User: Which surface of this Sphingomonas RelE/ParE family toxin does the antibody Fv cover?

Target: MKDIRWAKLATDDVEAIERWYRGVDQELAAKMLDRIVSSTRLLSDHALAGPIELYGTRRKRRVAGTPYNLFYRVTGDHVRVLRVLHHAQDQSRR

Starting Fv: VH: EVQLLESGGGLEQPGGSLRLSCVVSGFNLENHSMNWVRQAPGKGLEWVAIILALFGLTYHADSVKGRFTISRDDSKNTLFLQMNNLRAEDTAVYYCTTANSEGRIYGLVFWGQGTLVTVSS VL: DIVMTQSPLSLPVSPGEPASISCRSTQSLDDDDGDFLDWYLQKPGQSPQLLIYLASKRASGVPDRFSGSGSGTYFTLKISRVEAEDFGVYYCVQNVDIYETFGQGTKLEIK

Modelled complex:
């Protein structure tokens, strides 16, 4: 079981997601955050399950029930969450 | 207009406890990551703890882990630091502080005035 | 943990002269948006104030005599002409992740 650490960019991504959905529906914002947290707990147990991106050691995992992907890197005893991006943003950055 | 106002500092004996408060105005603290940073007299700055917007996940510096607990009460827009088993080394001014996440400014832009905690026997 | 080391720790300077402060980290601070290194000024009796973020970007209201540069593990803050209001203690800090660490501080003081 690996400890989860958050890159500053990833915490900023999550804050932006919450801010967007709170402007639309506060209950939906809470659901999005809950799903993101739940997905990171799966990384603690199964960090190597996501595919490696082209040109890097970054791994990607879809947050179930949302349009978002977690991007992360595995080190010895930590999983570092790098980004939380909408899948459309992921496609535009490829 | 953003304001951060710390309170709850004071004199305490080693092994004692204090709870610091930071009343926030100008934004809803539940939507932002919030930090405590301390400064021992005549010394530099030291990060102490963060509470993330992400369901209030918390992280603490190794020097305080297990003794201090960051928390918040969203209904009062107030950040807390519960300080247990105090040591002389915890003597410092404690600041609550946060970044402005818009415009990709990741640095700590908003700071309170600080509250002094003194731990002496 | 990422250790931040500043040099010098004390810098006596006369008003009107330039000043330069360096900061080294034990690990690279580079990430997608650039180098996660900030500079703060703490004037006597005041809370810290953000000067530079992402190694080189000036915070709002910060005069253009302040400039930051560097990348990876070595960074520099420069003041082209020191003014009376610039004296105090300068800190570098890494914030590449949530476990932020500060340098020891550099006291800029009147020569």

Reply: It covers an early strand carrying R5 and W6, the helix beginning at K8, and nearby patches. VL CDR-L3 hydrogen-bonds to the W6 and K8 backbone, CDR-L1 reaches R58 and R83, and VH CDR-H2 rests on T11, V14, L33 and V37. Binder residues carry VH or VL, numbered sequentially along each chain; all others are the target's.

Every structure and outcome here is computed, and none is measured. Each candidate is compared with the baseline, the best design so far.

User: Is binding worse or better with VH E102W?

Reply: Much worse, by prediction. This CDR-H3 glutamate has no stable target contact, and the candidate has no reliable pose. The bulky indole may crowd the interface or reshape the loop, but the contacts cannot say.

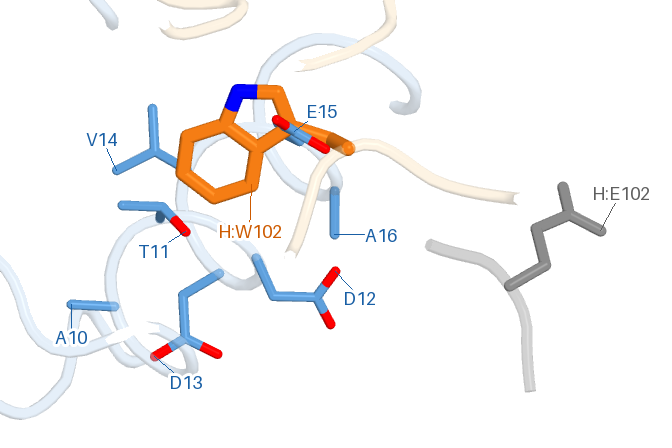
VH E102W overlaid on the baseline pose near T11, D12 and E15, with the old side chain gray, the new one orange and target residues blue. Only one of the repeated predictions is pictured each time, with dashes for its possible hydrogen bonds; only those that persist from model to model count as bonds in the text.

User: Is the VL D97N candidate a stronger binder?

Reply: No, it is predicted to be far weaker. The CDR-L3 aspartate only grazes W6, A7, K8 and R80, yet the asparagine candidate cannot be placed with confidence. Size hardly changes, so negative charge probably matters beside this basic patch.

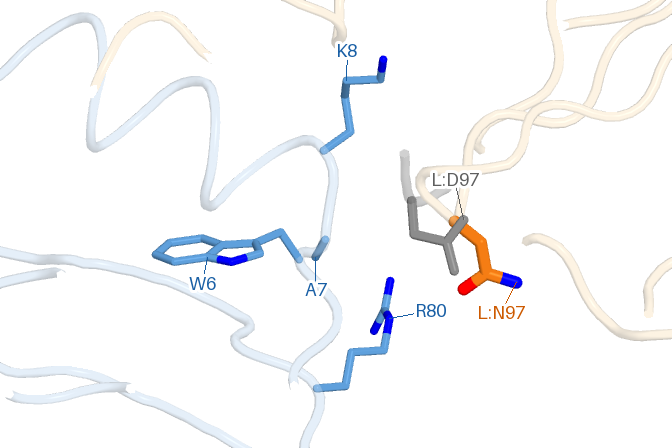
VL D97N overlaid on the baseline pose near W6, K8 and R80.

User: Does VH F55R improve complementarity?

Reply: Yes, predicted binding improves greatly, making this the new baseline. In CDR-H2, phenylalanine packs against L33 and V37. Arginine keeps L33, forms a salt bridge with D34 and makes a backbone hydrogen bond to E18, while neighboring VH L54 gains E18 and R22. A polar side chain seems to suit this partly acidic surface better than a phenyl ring.

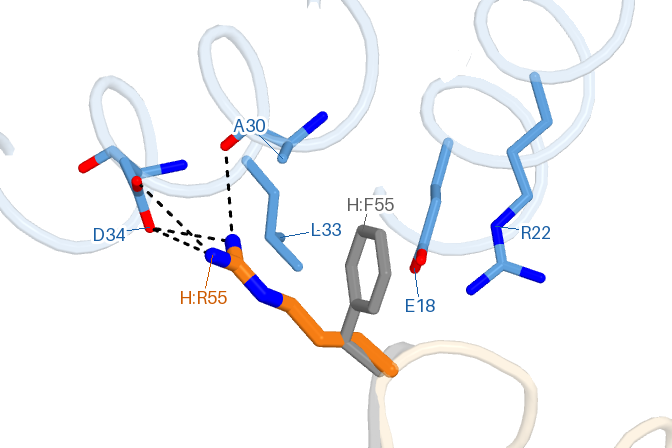
VH F55R near E18, L33 and D34, with the old binder overlaid on the new pose.

User: Suppose we introduce VH L54S and VH Y59F. What happens?

Reply: Predicted binding stays about level, so the baseline stands. Both sit in CDR-H2. Leucine lies across E15, E18, R19 and R22, whereas serine touches E18 and makes a backbone hydrogen bond to E15. Phenylalanine keeps the tyrosine's contact with W6 and adds T11. Gains may offset losses, which include the links from VH E30 to R22 and VH N31 to R19.

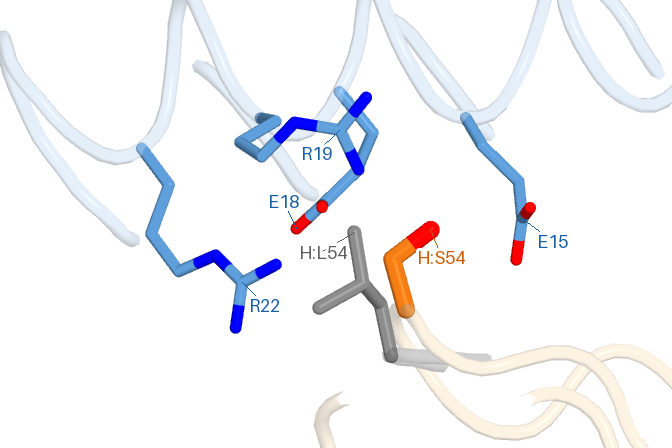
VH L54S near E15, E18, R19 and R22.

User: Does VH A53Y give the target a stronger partner?

Reply: No, a weaker one in the prediction. Alanine only brushes E15 and E18, while tyrosine packs against both and hydrogen-bonds to E18 and R22. However, VH L54 shifts toward W6, T11 and V14, and VH E30 and VH N31 lose their arginine partners. The ring's new contacts apparently fail to repay that rearrangement.

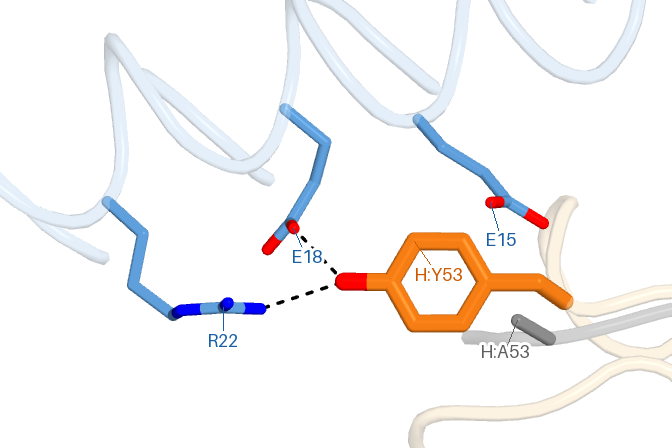
VH A53Y near E15, E18 and R22, with the old binder overlaid on the new pose.

User: Is binding worse or better with VH Y106E?

Reply: It is predicted to be much worse. This CDR-H3 tyrosine lies against K8 and D12, hydrogen-bonding to D12 and the K8 backbone. Glutamate manages only a backbone hydrogen bond to K8. Losing the ring probably hurts, and a carboxylate is a poor replacement partner for acidic D12.

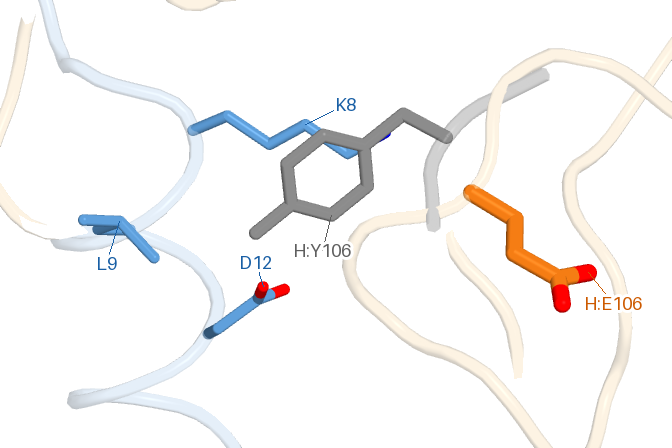
VH Y106E near K8, L9 and D12.

User: Is the candidate with VH Y59E and VH G103R a stronger binder?

Reply: No, it is expected to be weaker. Glutamate gives up the tyrosine's packing on W6. In CDR-H3, glycine skims D12, but arginine finds no lasting partner, although VH R104 gains a salt bridge to D12. The lost aromatic contact is a plausible cause, but either mutation could be responsible.

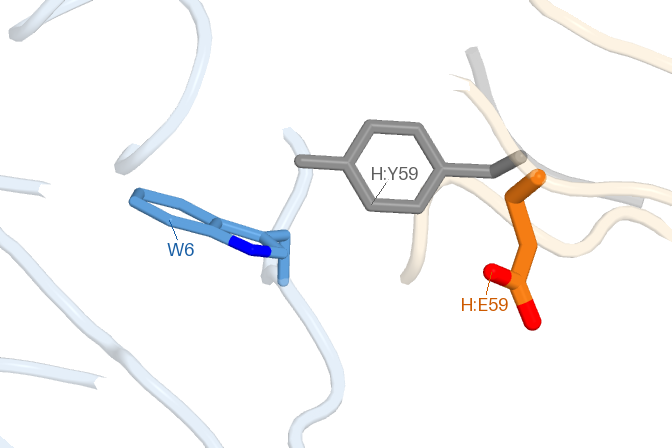
VH Y59E near W6.

User: Does VH L54E improve complementarity?

Reply: No, predicted binding worsens sharply. Leucine's contacts with E15, E18, R19 and R22 give way to no dependable pose. Since uncharged serine is tolerated alongside VH Y59F, repulsion from E15 and E18 is a likelier explanation than the loss of leucine alone.

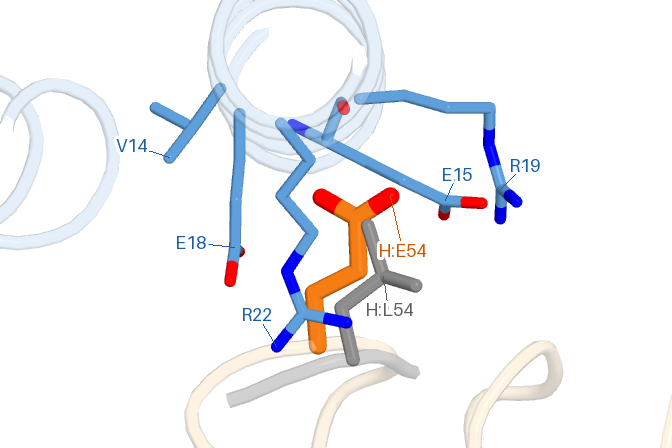
VH L54E overlaid on the baseline pose near E15, E18, R19 and R22.

User: What happens if we introduce VL D97E and VL Y99N?

Reply: Predicted binding increases, and both mutations join VH F55R in the baseline. Where aspartate makes only glancing contacts, glutamate forms salt bridges with R5 and R80, plausibly because its extra methylene extends the reach. Asparagine packs against R5, as tyrosine does, and VL Q27 gains a hydrogen bond to R80. The credit belongs to the pair.

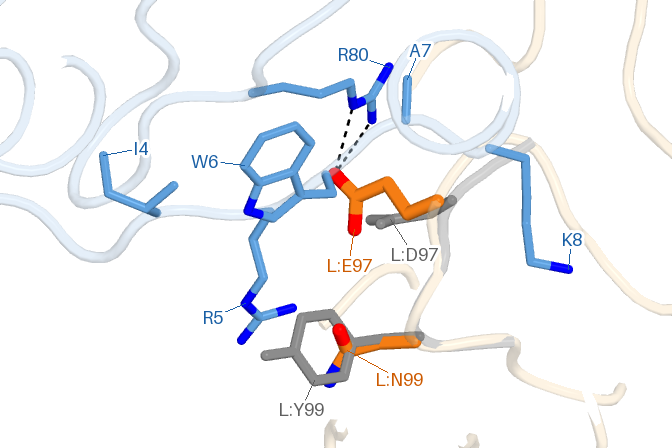
VL D97E and VL Y99N near R5, W6 and R80.

User: Do VH I50Y and VH Y106D give the target a stronger partner?

Reply: No, the prediction is a weaker one. At VH 50 in CDR-H2, tyrosine trades isoleucine's faint contact with K8 for a hydrogen bond to T11. At VH 106, aspartate loses the tyrosine's hold on K8 and D12 and sits close to D12's like charge. That probably outweighs the new bond, though the effects are not separated.

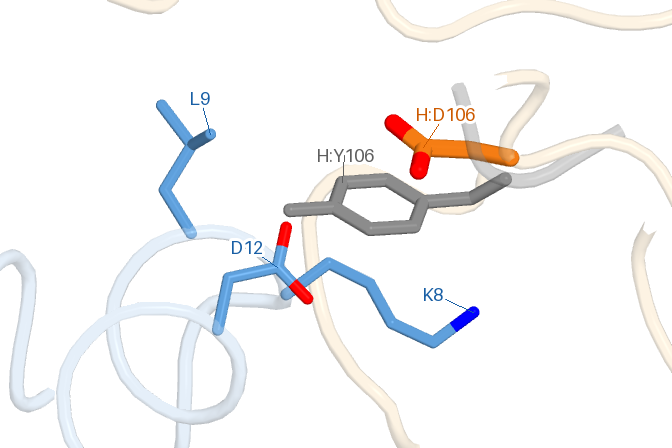
VH Y106D near K8, L9 and D12.

User: Is binding worse or better with VH R55Y and VL E97S?

Reply: Far worse, as modelled, with no trustworthy pose. The mutations remove the side chains that form salt bridges with D34 on one side and with R5 and R80 on the other. This fits a preference for an acid at VL 97 and against an aromatic ring at VH 55, without showing which matters more.

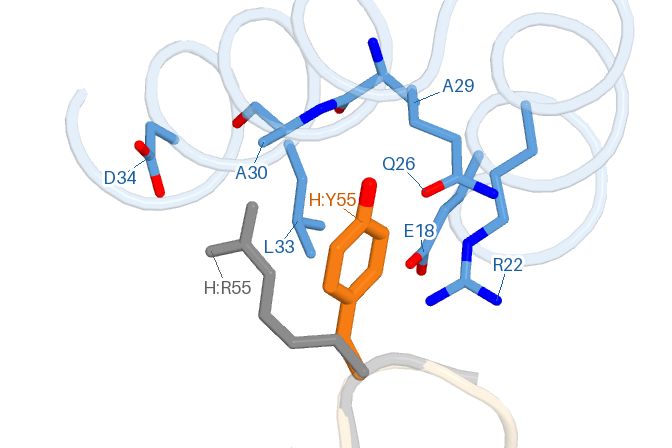
VH R55Y overlaid on the baseline pose near E18, A30, L33 and D34.

User: Is the candidate with VL D31E and VL N99Y a stronger binder?

Reply: No, it is predicted to be much weaker. In CDR-L1, glutamate keeps the aspartate's contact with L9 and adds a salt bridge to R73. The restored tyrosine only grazes R5, which asparagine packs against. Farther off, VH E30 loses R22, and VH L54 loses R19 and R22. The Fv may sit differently, but the local contacts do not explain so large a drop.

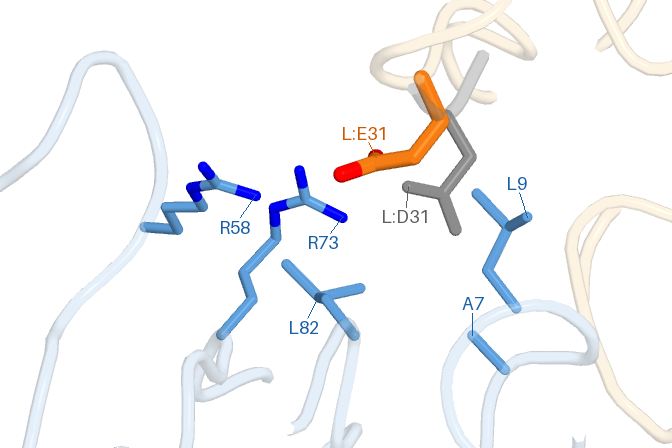
VL D31E near L9, R58 and R73.

User: Do VH N31K and VH R55N improve complementarity?

Reply: No, predicted binding is essentially unchanged, and the baseline stays. In CDR-H1, lysine loses the asparagine's hydrogen bond to R19 and just brushes E15. At VH 55, asparagine keeps L33 but loses the bonds to E18, A30 and D34. The contacts do not explain this tolerance, which suggests the D34 salt bridge is dispensable, at least in this pairing.

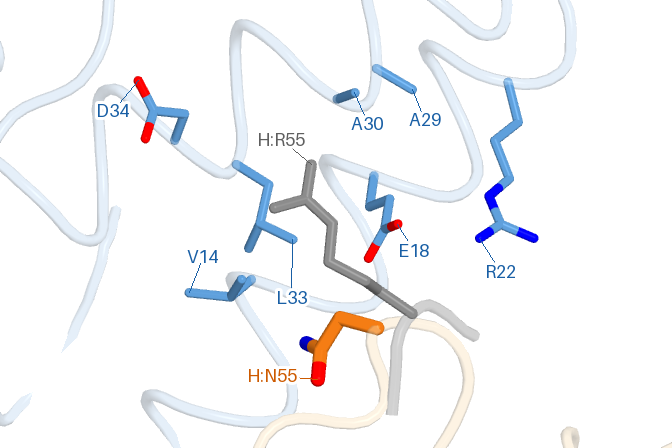
VH R55N near E18, A30, L33 and D34.

User: Suppose we introduce VH R104H and VH Y106D. What happens?

Reply: Predicted binding decreases. In CDR-H3, histidine removes an awkward positive charge near R83 but also loses the arginine's packing on L9. Aspartate still touches K8, yet lacks the tyrosine's hydrogen bonds and puts negative charge beside D12. Any relief near R83 seems too small to compensate.

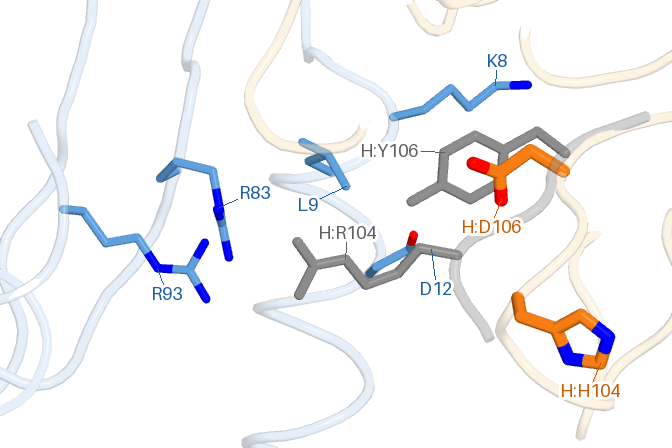
VH R104H and VH Y106D near K8, L9, D12 and R83.

User: Do VH Y106G and VL F36S give the target a stronger partner?

Reply: No, a far weaker one is predicted, with no convincing pose. One mutation strips the ring from K8 and D12, and the other removes the CDR-L1 ring against L9. Such small residues probably leave this end of the helix poorly covered, though their separate costs are unknown.

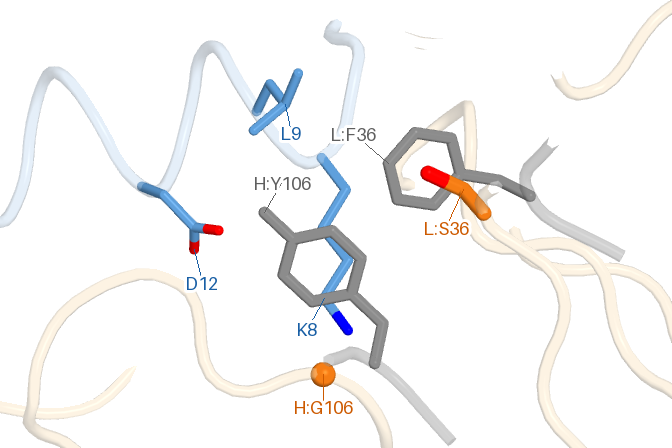
VH Y106G and VL F36S overlaid on the baseline pose near K8, L9 and D12.

User: Which design comes out best, and what does this target want?

Reply: The best carries VH F55R, VL D97E and VL Y99N. It is predicted to bind far better than the start, with moderate confidence in the modelled interface.

Final Fv: VH: EVQLLESGGGLEQPGGSLRLSCVVSGFNLENHSMNWVRQAPGKGLEWVAIILALRGLTYHADSVKGRFTISRDDSKNTLFLQMNNLRAEDTAVYYCTTANSEGRIYGLVFWGQGTLVTVSS VL: DIVMTQSPLSLPVSPGEPASISCRSTQSLDDDDGDFLDWYLQKPGQSPQLLIYLASKRASGVPDRFSGSGSGTYFTLKISRVEAEDFGVYYCVQNVEINETFGQGTKLEIK

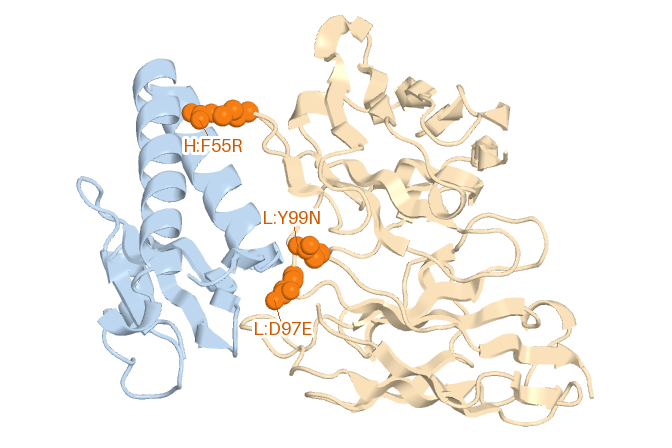
The whole final complex, with the target pale blue, the binder pale orange and side chains that differ from the start as orange spheres.

The predictions favor acids facing the target's basic patches, notably glutamate at VL 97 for R5 and R80, paired with asparagine at VL 99. VL D32 meets R58 and R83, and VL E100 meets K8, though neither is varied. They also favor keeping tyrosine at VH 106 against K8 and D12 and, less certainly, aromatic rings at VH 59 for W6 and VL 36 for L9. VH 55 suits a polar residue that still packs against L33, with arginine the best supported, and VH 54 suits an uncharged one.

They disfavor acids at VH 54 or VH 106, beside the helix's own carboxylates, removing the charge at VL 97, and bulky rings at VH 53 or VH 102. New contacts are no guarantee of better predicted binding when established ones are lost elsewhere.